# Side-chain swaps in an antibody against a BMC domain protein

A glutamate projects from a helix of the target, a BMC domain-containing protein from Chloroflexota, placing a negative charge beside a patch of isoleucine and alanine. The binder modelled against this site was an antibody Fv, with a heavy and a light chain. Nothing was measured in the laboratory: all structures and effects on binding were computed.

Target sequence: MKGEQIMARTVGIIESRSLVDLMEATDRASKSADVRFVRYERIGEGRVATVMEGDIANLQIALEAARNGHHENGISTRLLTNVDPGLLGVFGLPGGKPWRW

Starting design: VH: QVKLQQSGAEFVKAGASVKLSCKTSGYNFRYRKMHWVKQSPGQGLEWIGEIYPDDDKTNYNQKFKGKATLTVDKSSSTAYMHLNSLTSEDSAVYYCTSGAGFPFSWGQGTTVTVSS VL: DIELTQSPLSLPVSLGDQASISCTSSQSLVDDNGFNKLHWYLQKPGQSPKLLIYTASYRHSGVPDRFSGSGSGTDFTLKISRVEAADLGIYFCSQTLDYPRTFGGGTKLEIK

Backbone model:
């Protein structure tokens, strides 16, 4: 069973200095393709991020949608492949709580 | 399943205009870009432009600015391309394609034939 | 505009052969995430183009594993390990790193 969980995982990250902009971008990303929300993170220095998971094609659609709209320079995105499953666990899903309000 | 259904063939005189349609299903139309691509007889593919249905933001290939106008009707999940001032050089097959930054799914194509 | 040059323009093969198609870009296609924004399409006679490979090396759903994409930066290759009749047609590469989006001139895979 553990060998199946070592399969390559792909993670999308959406980052902003504005929580409102991040929430709008995350909403666009979630509606654009079959991707799964993992968590929000505070990065420090006023930056916030959304972590998403899905296959690489769907994440590419979602991250493009996150960058679309009228919010220039406020949204940055990353696409990471072959992410260590332990790294995702450190941030608490399955046990992680989403961003606290 | 993603499906893009294009309007039927157009036979028009030079100088006229035509409006092509692309009706979609199987995905959230509002949040994926729609692209249009031209294929001339015996020629390669040319990207005309794209539209993001949520905010109607467009990007055009400079070659087609003034020639093509892209619009959407979000309530019917339908994209449109208007081609004006047609010439024989506009005779081609026109495709709509759906995807984020690159096409995943293509319509069946609409042939436009412009008579001199 | 980013130019894509495909080679060869015509590739005659016998069924069962391996085929290799090249696409060379006038500029690097690597994006800020390290992904190559180069895609491969097949257009069979009388049909619209269909996606085969996206992001240089990822097979689209339903594409047989005899198709593989490789390359990085400016030089990309599509390989077909055992050509079947259903693989005949025109292959296009396309880039989406920058505007306008562009396509290669095509490579016709045909029977000898």
């Amino acid at each position: 069973m553990k060998g199946e969980q070592i399969m390559a995982r792909t993670v999308g990250i959406i980052e902003s200095r504005s929580l409102v902009d991040l929430m709008e971008a995350t909403d666009r990303a979630s509606k654009s393709a079959d991707v799964r929300f993992v968590r929000y993170e505070r990065i420090g220095e006023g930056r916030v991020a959304t972590v998403m998971e899905g296959d690489i094609a769907n994440l590419q659609i979602a991250l493009e949608a996150a960058r679309n709209g009228h919010h220039e320079n406020g949204i940055s995105t990353r696409l990471l492949t072959n992410v260590d499953p332990g790294l995702l666990g450190v941030f608490g899903l399955p046990g992680g709580k989403p961003w606290r309000w | 399943q993603v499906k893009l259904q294009q309007s039927g063939a157009e036979f028009v005189k030079a100088g006229a205009s035509v409006k092509l349609s692309c009706k979609t299903s199987g995905y959230n139309f509002r949040y994926r870009k729609m692209h249009w691509v031209k294929q001339s007889p015996g020629q390669g593919l040319e990207w005309i432009g794209e539209i993001y249905p949520d905010d109607d933001k467009t990007n055009y290939n400079q070659k087609f600015k003034g020639k093509a106008t892209l619009t959407v009707d979000k309530s019917s999940s339908t994209a449109y391309m208007h081609l004006n001032s047609l010439t024989s050089e506009d005779s081609a097959v026109y495709y709509c394609t759906s995807g984020a930054g690159f096409p995943f799914s293509w319509g069946q194509g609409t042939t436009v034939t412009v008579s001199s | 505009d980013i130019e894509l040059t495909q080679s060869p323009l015509s590739l005659p093969v016998s069924l069962g052969d391996q085929a290799s198609i090249s696409c060379t870009s006038s500029q690097s296609l690597v994006d800020d995430n390290g992904f190559n924004k180069l895609h491969w399409y097949l257009q069979k006679p009388g049909q619209s183009p269909k996606l085969l490979i996206y992001t240089a090396s990822y097979r689209h759903s339903g594409v047989p594993d005899r198709f593989s994409g490789s390359g990085s930066g400016t030089d990309f290759t599509l390989k077909i390990s055992r050509v079947e009749a259903a693989d005949l047609g025109i292959y296009f590469c396309s880039q989406t790193l920058d505007y306008p989006r562009t396509f290669g001139g095509g490579t016709k895979l045909e029977i000898k």

Numbering runs sequentially along each chain, and binder residues are labelled heavy or light. At the start, the glutamate, target E64, formed a salt bridge with heavy K33 and a hydrogen bond with the backbone of heavy G101. Heavy F104, light Y54 and light Y58 covered the nonpolar patch of target I56, A57 and I61. Each variant was made from, and compared with, the best design so far, called the parent.

## Heavy R32L

Swapping heavy R32 for leucine had a large negative predicted effect. In CDR-H1, the arginine had hydrogen-bonded to the backbone of target S32 and rested against target I61. Leucine's side chain cannot make that bond, a plausible cause, although the variant gave no reliable pose to inspect. The parent was kept.

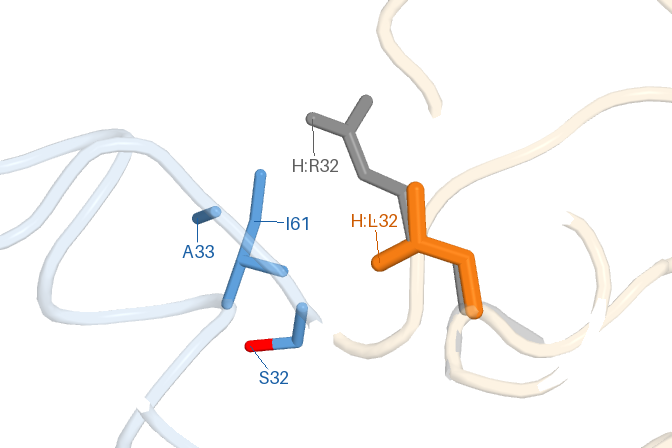
Heavy R32L laid onto the parent's pose, with the old side chain gray, the new one orange, and target S32, A33 and I61 blue. Here and below, any dashes link polar atoms that lie close in one sampled model; the description keeps to bonds found in a majority of the models.

## Heavy Y52F

Predicted affinity was higher with heavy Y52F, in CDR-H2. Tyrosine had lain against target N68, whereas phenylalanine touched target A65 as well. Removing the hydroxyl may have let the ring settle closer to the alanine's methyl group. This variant became the parent.

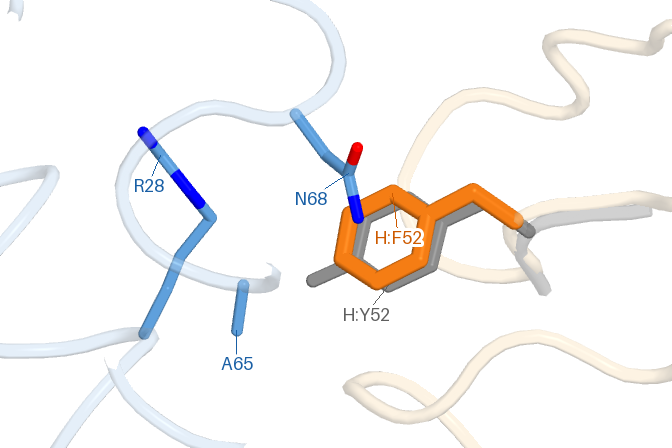
Heavy Y52F beside target R28, A65 and N68.

## Heavy N28D and heavy D54E

The variant combining heavy N28D and D54E was expected to be a stronger binder. Heavy N28 had hydrogen-bonded to the backbone of target K31, a residue the aspartate only grazed. Conversely, heavy D54 had scarcely reached target R28 and H70, while glutamate leaned on H70 and bonded to its backbone. Heavy F52 also gained contact with target G69, though heavy R30 came near the like charge of target K31.

Glutamate's extra methylene probably supplied useful reach, but neither swap was tried alone. Both were carried forward.

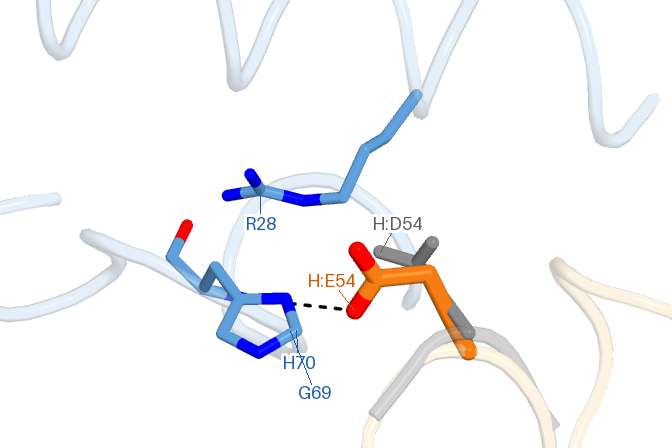
Heavy D54E with target R28, G69 and H70.

## Heavy Y31D and heavy K33H

Together, heavy Y31D and K33H gave much lower predicted affinity and were discarded. In the parent's CDR-H1, the tyrosine had spread across target R28, K31 and S32, and the lysine had paired with target E64. Aspartate lacks the broad ring, and histidine is shorter than lysine and mostly uncharged. Either loss could have mattered, and the complex could not be modelled with confidence.

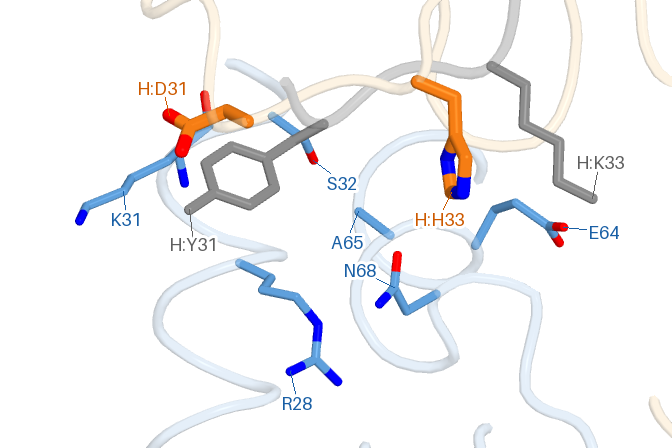
Heavy Y31D and K33H with target R28, K31, S32, E64, A65 and N68.

## Heavy F102H and heavy F104L

The predicted effect of heavy F102H with F104L, both in CDR-H3, was negative. Heavy position 102 only brushed target Q60 with either side chain. At heavy 104, leucine kept the contact with target I61 but lost target A57, and elsewhere heavy D55 lost its bond to the backbone of target G69. Poorer coverage of the nonpolar patch was a possible cause, though the swaps were not separated. Both phenylalanines stayed.

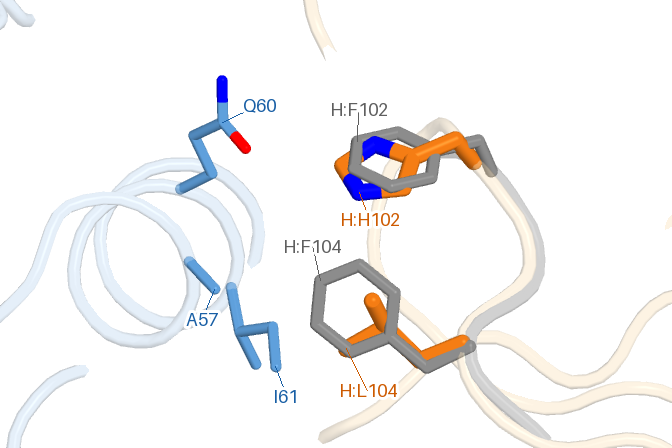
Heavy F102H and F104L near target A57, Q60 and I61.

## Light Y54E

With light Y54E, the antibody was expected to be a much weaker binder. Although a framework residue, the tyrosine had covered target I56 and A57. No trustworthy pose emerged for the variant, but glutamate would offer less packing surface and a charge that is costly to bury. The tyrosine was retained.

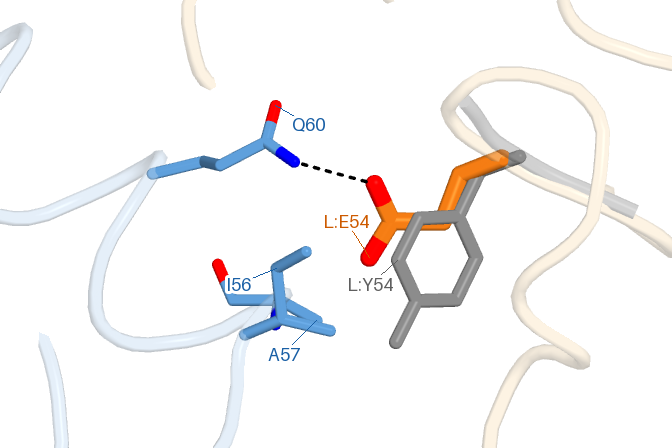
Light Y54E with target I56, A57 and Q60.

## Heavy E54L

Heavy E54L lowered predicted affinity. Leucine lay against target R28, giving up the glutamate's packing and backbone hydrogen bond at target H70, and heavy D55 lost its packing against target G69. A new bond from light K37 to target Q60 did not compensate, nor did the separation of heavy R30 from target K31. Taken with the earlier aspartate, this suggested that the position needed both reach and polarity. Glutamate stayed.

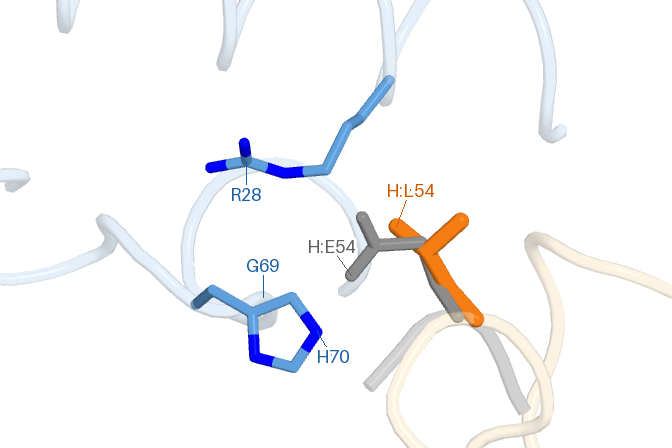
Heavy E54L among target R28, G69 and H70.

## Heavy G99Y and light Y58N

Predicted affinity fell sharply when heavy G99Y was paired with light Y58N. The glycine had made only glancing contact with target I61 and E64, while light Y58 had rested on target I56. A bulky ring might have crowded CDR-H3, or asparagine might have uncovered the isoleucine. Without a dependable pose or separate swaps, the cause remained open, and neither was kept.

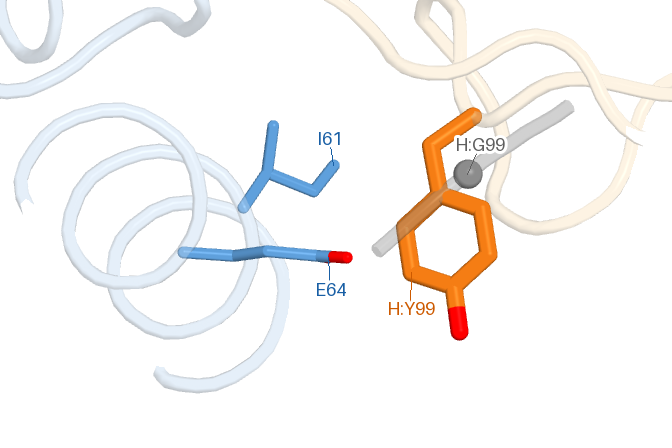
Heavy G99Y beside target I61 and E64.

## Light K37Q

Light K37Q, in CDR-L1, had a positive predicted effect. Lysine had hardly met target Q60 in the parent, whereas glutamine hydrogen-bonded to it. Amides can both donate and accept hydrogen bonds, which may explain the fit. Other gains could have contributed: light N33 settled against target L79 and bonded to its backbone, and heavy K57 formed a salt bridge with target E72. This variant became the parent.

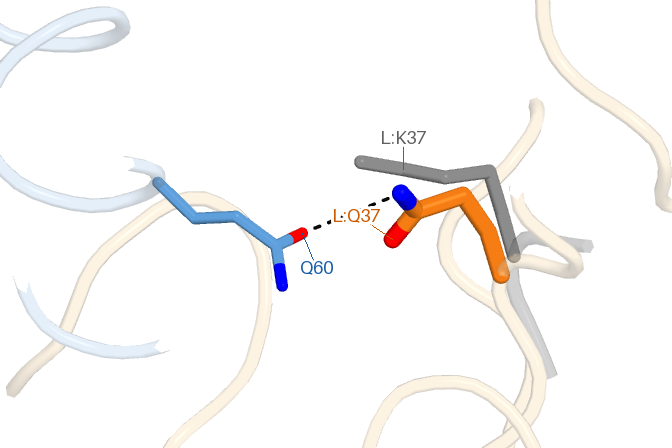
Light K37Q with target Q60.

## Light F35L

Predicted affinity was essentially unchanged by light F35L. The CDR-L1 phenylalanine had spanned target I56, L79 and T81, while leucine reached only L79. Contacts of heavy F102 with target Q60 and light N33 with target R78 also disappeared. A smaller hydrophobic group apparently sufficed here, but it offered no advantage and the parent stood.

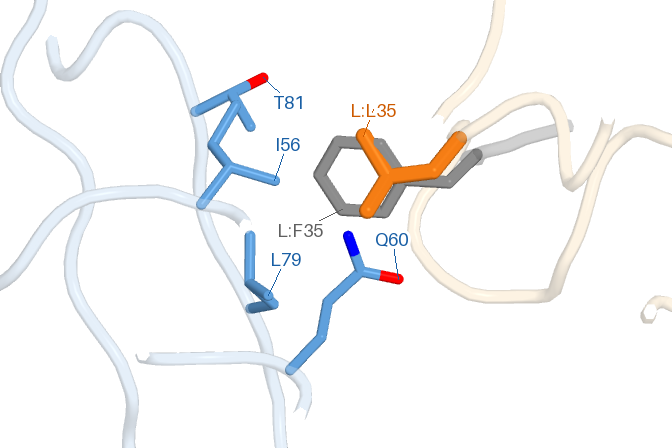
Light F35L with target I56, Q60, L79 and T81.

## Heavy F104R

The heavy F104R variant was expected to bind far more weakly. Arginine still touched target I61 and added a hydrogen bond to target N58, but lost the ring's contact with target A57. The losses elsewhere matched those tolerated with light F35L, so the likelier cause was local: a charge had replaced a ring on a nonpolar surface. The swap was dropped.

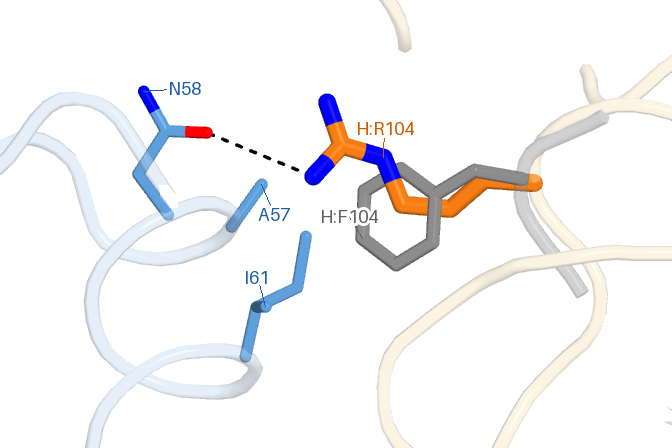
Heavy F104R near target A57, N58 and I61.

## Heavy F104W and light Y54L

Combining heavy F104W with light Y54L had a strongly negative predicted effect. Both new side chains kept their predecessors' partners, tryptophan added target N58, and heavy F102 gained target A57. In CDR-H2, however, heavy F52 lost its packing against target G69, heavy D55 its bond to that residue's backbone, and heavy K57 its salt bridge to target E72. The altered bulk may have tilted the antibody, though neither swap could be blamed alone. The parent was kept.

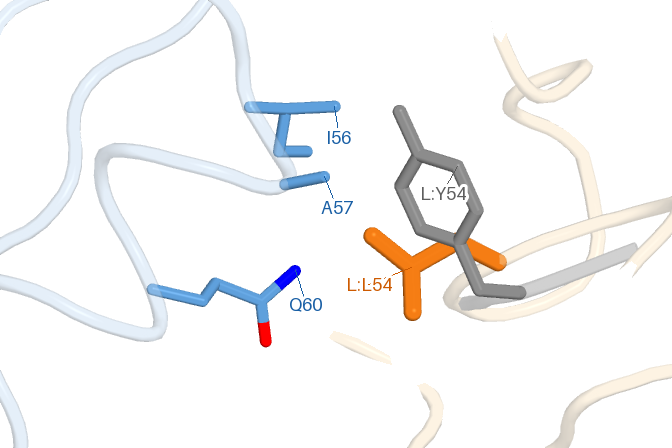
Light Y54L with target I56, A57 and Q60.

## Heavy P103D

Heavy P103D gave lower predicted affinity and was not adopted. Neither proline nor aspartate touched the target steadily. Even so, heavy G101 lost its backbone bond to target E64 and heavy K57 its salt bridge, while light D32 gained a backbone hydrogen bond with target R78. Proline restricts the backbone and may have held CDR-H3 in a useful shape.

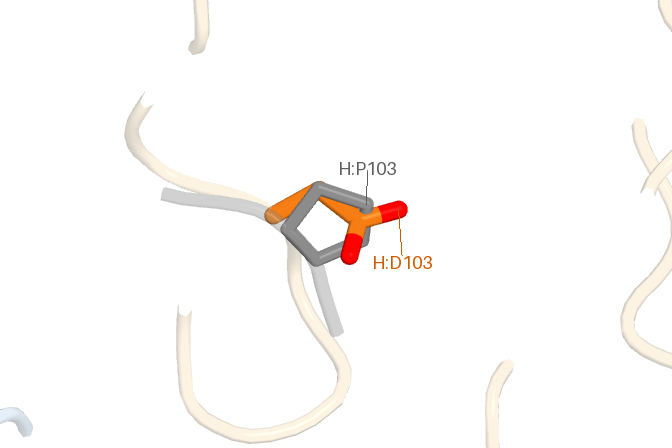
Heavy P103D, with no target residue near enough to draw.

## Light R101L

A weaker binder was predicted from light R101L, in CDR-L3. Neither side chain made lasting contact with the target. Light N33 lost its contact with target R78, but that loss had been tolerated before, so the contacts did not explain the result. Arginine remained.

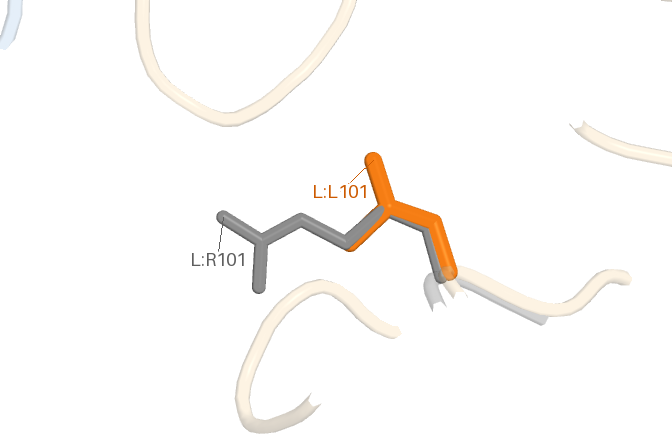
Light R101L, with no target residue within drawing range.

## Heavy G101H

For heavy G101H, the predicted effect was negative. Histidine lay against target Q60, but the glycine's backbone bond to target E64 was gone. Light Q37 also lost its bond to target Q60, and light N33 its packing against target L79. Adding a side chain probably displaced the loop and its neighbours. Glycine was kept.

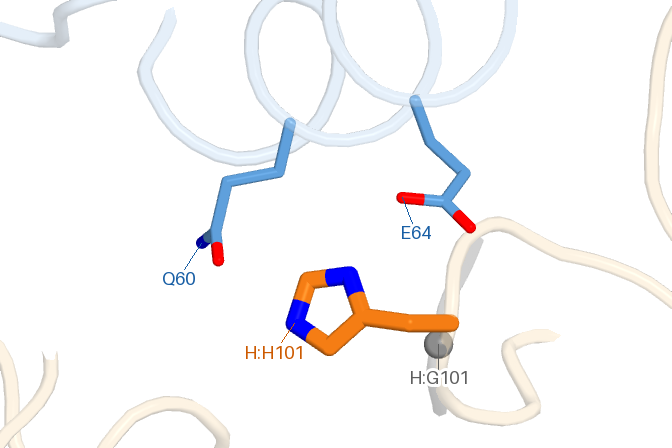
Heavy G101H with target Q60 and E64.

## Heavy N28D, Y52F and D54E with light K37Q

The best design carried these four swaps. Its predicted affinity was much higher than that of the starting antibody, and its interface was modelled with confidence.

Final design: VH: QVKLQQSGAEFVKAGASVKLSCKTSGYDFRYRKMHWVKQSPGQGLEWIGEIFPEDDKTNYNQKFKGKATLTVDKSSSTAYMHLNSLTSEDSAVYYCTSGAGFPFSWGQGTTVTVSS VL: DIELTQSPLSLPVSLGDQASISCTSSQSLVDDNGFNQLHWYLQKPGQSPKLLIYTASYRHSGVPDRFSGSGSGTDFTLKISRVEAADLGIYFCSQTLDYPRTFGGGTKLEIK

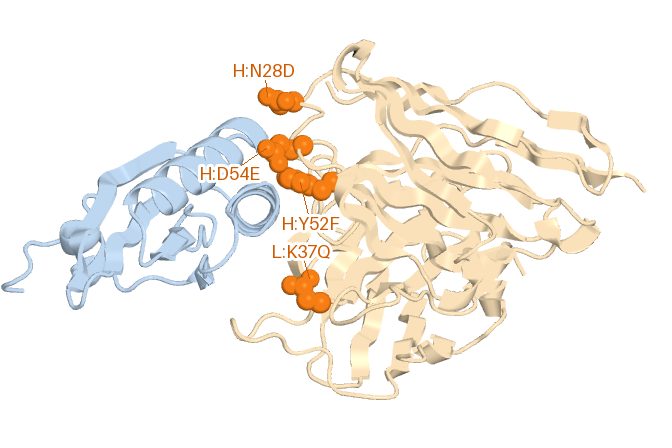
The final complex, with the target pale blue, the binder pale orange and the side chains changed from the start as orange spheres.

## What this target wants from a binder

The predictions favored aromatic cover over target I56, A57 and I61, especially from heavy F104 and light Y54. A charged replacement at either position was very costly, as was resizing both together. Light F35, over target L79, was more forgiving and accepted leucine.

Around that patch, they favored well-placed polar groups: heavy R32 at the backbone of target S32, light Q37 at target Q60, and the backbone of heavy G101 at target E64. In CDR-H2, they preferred a ring without a hydroxyl at heavy 52 and a glutamate long enough to reach target H70 at heavy 54. Heavy Y31, heavy K33 and light Y58 also lined the interface, but were changed only in paired swaps, so their individual importance remained uncertain.

Finally, the predictions argued against adding bulk at heavy G101, and for keeping heavy P103 and light R101 even though neither touched the target steadily.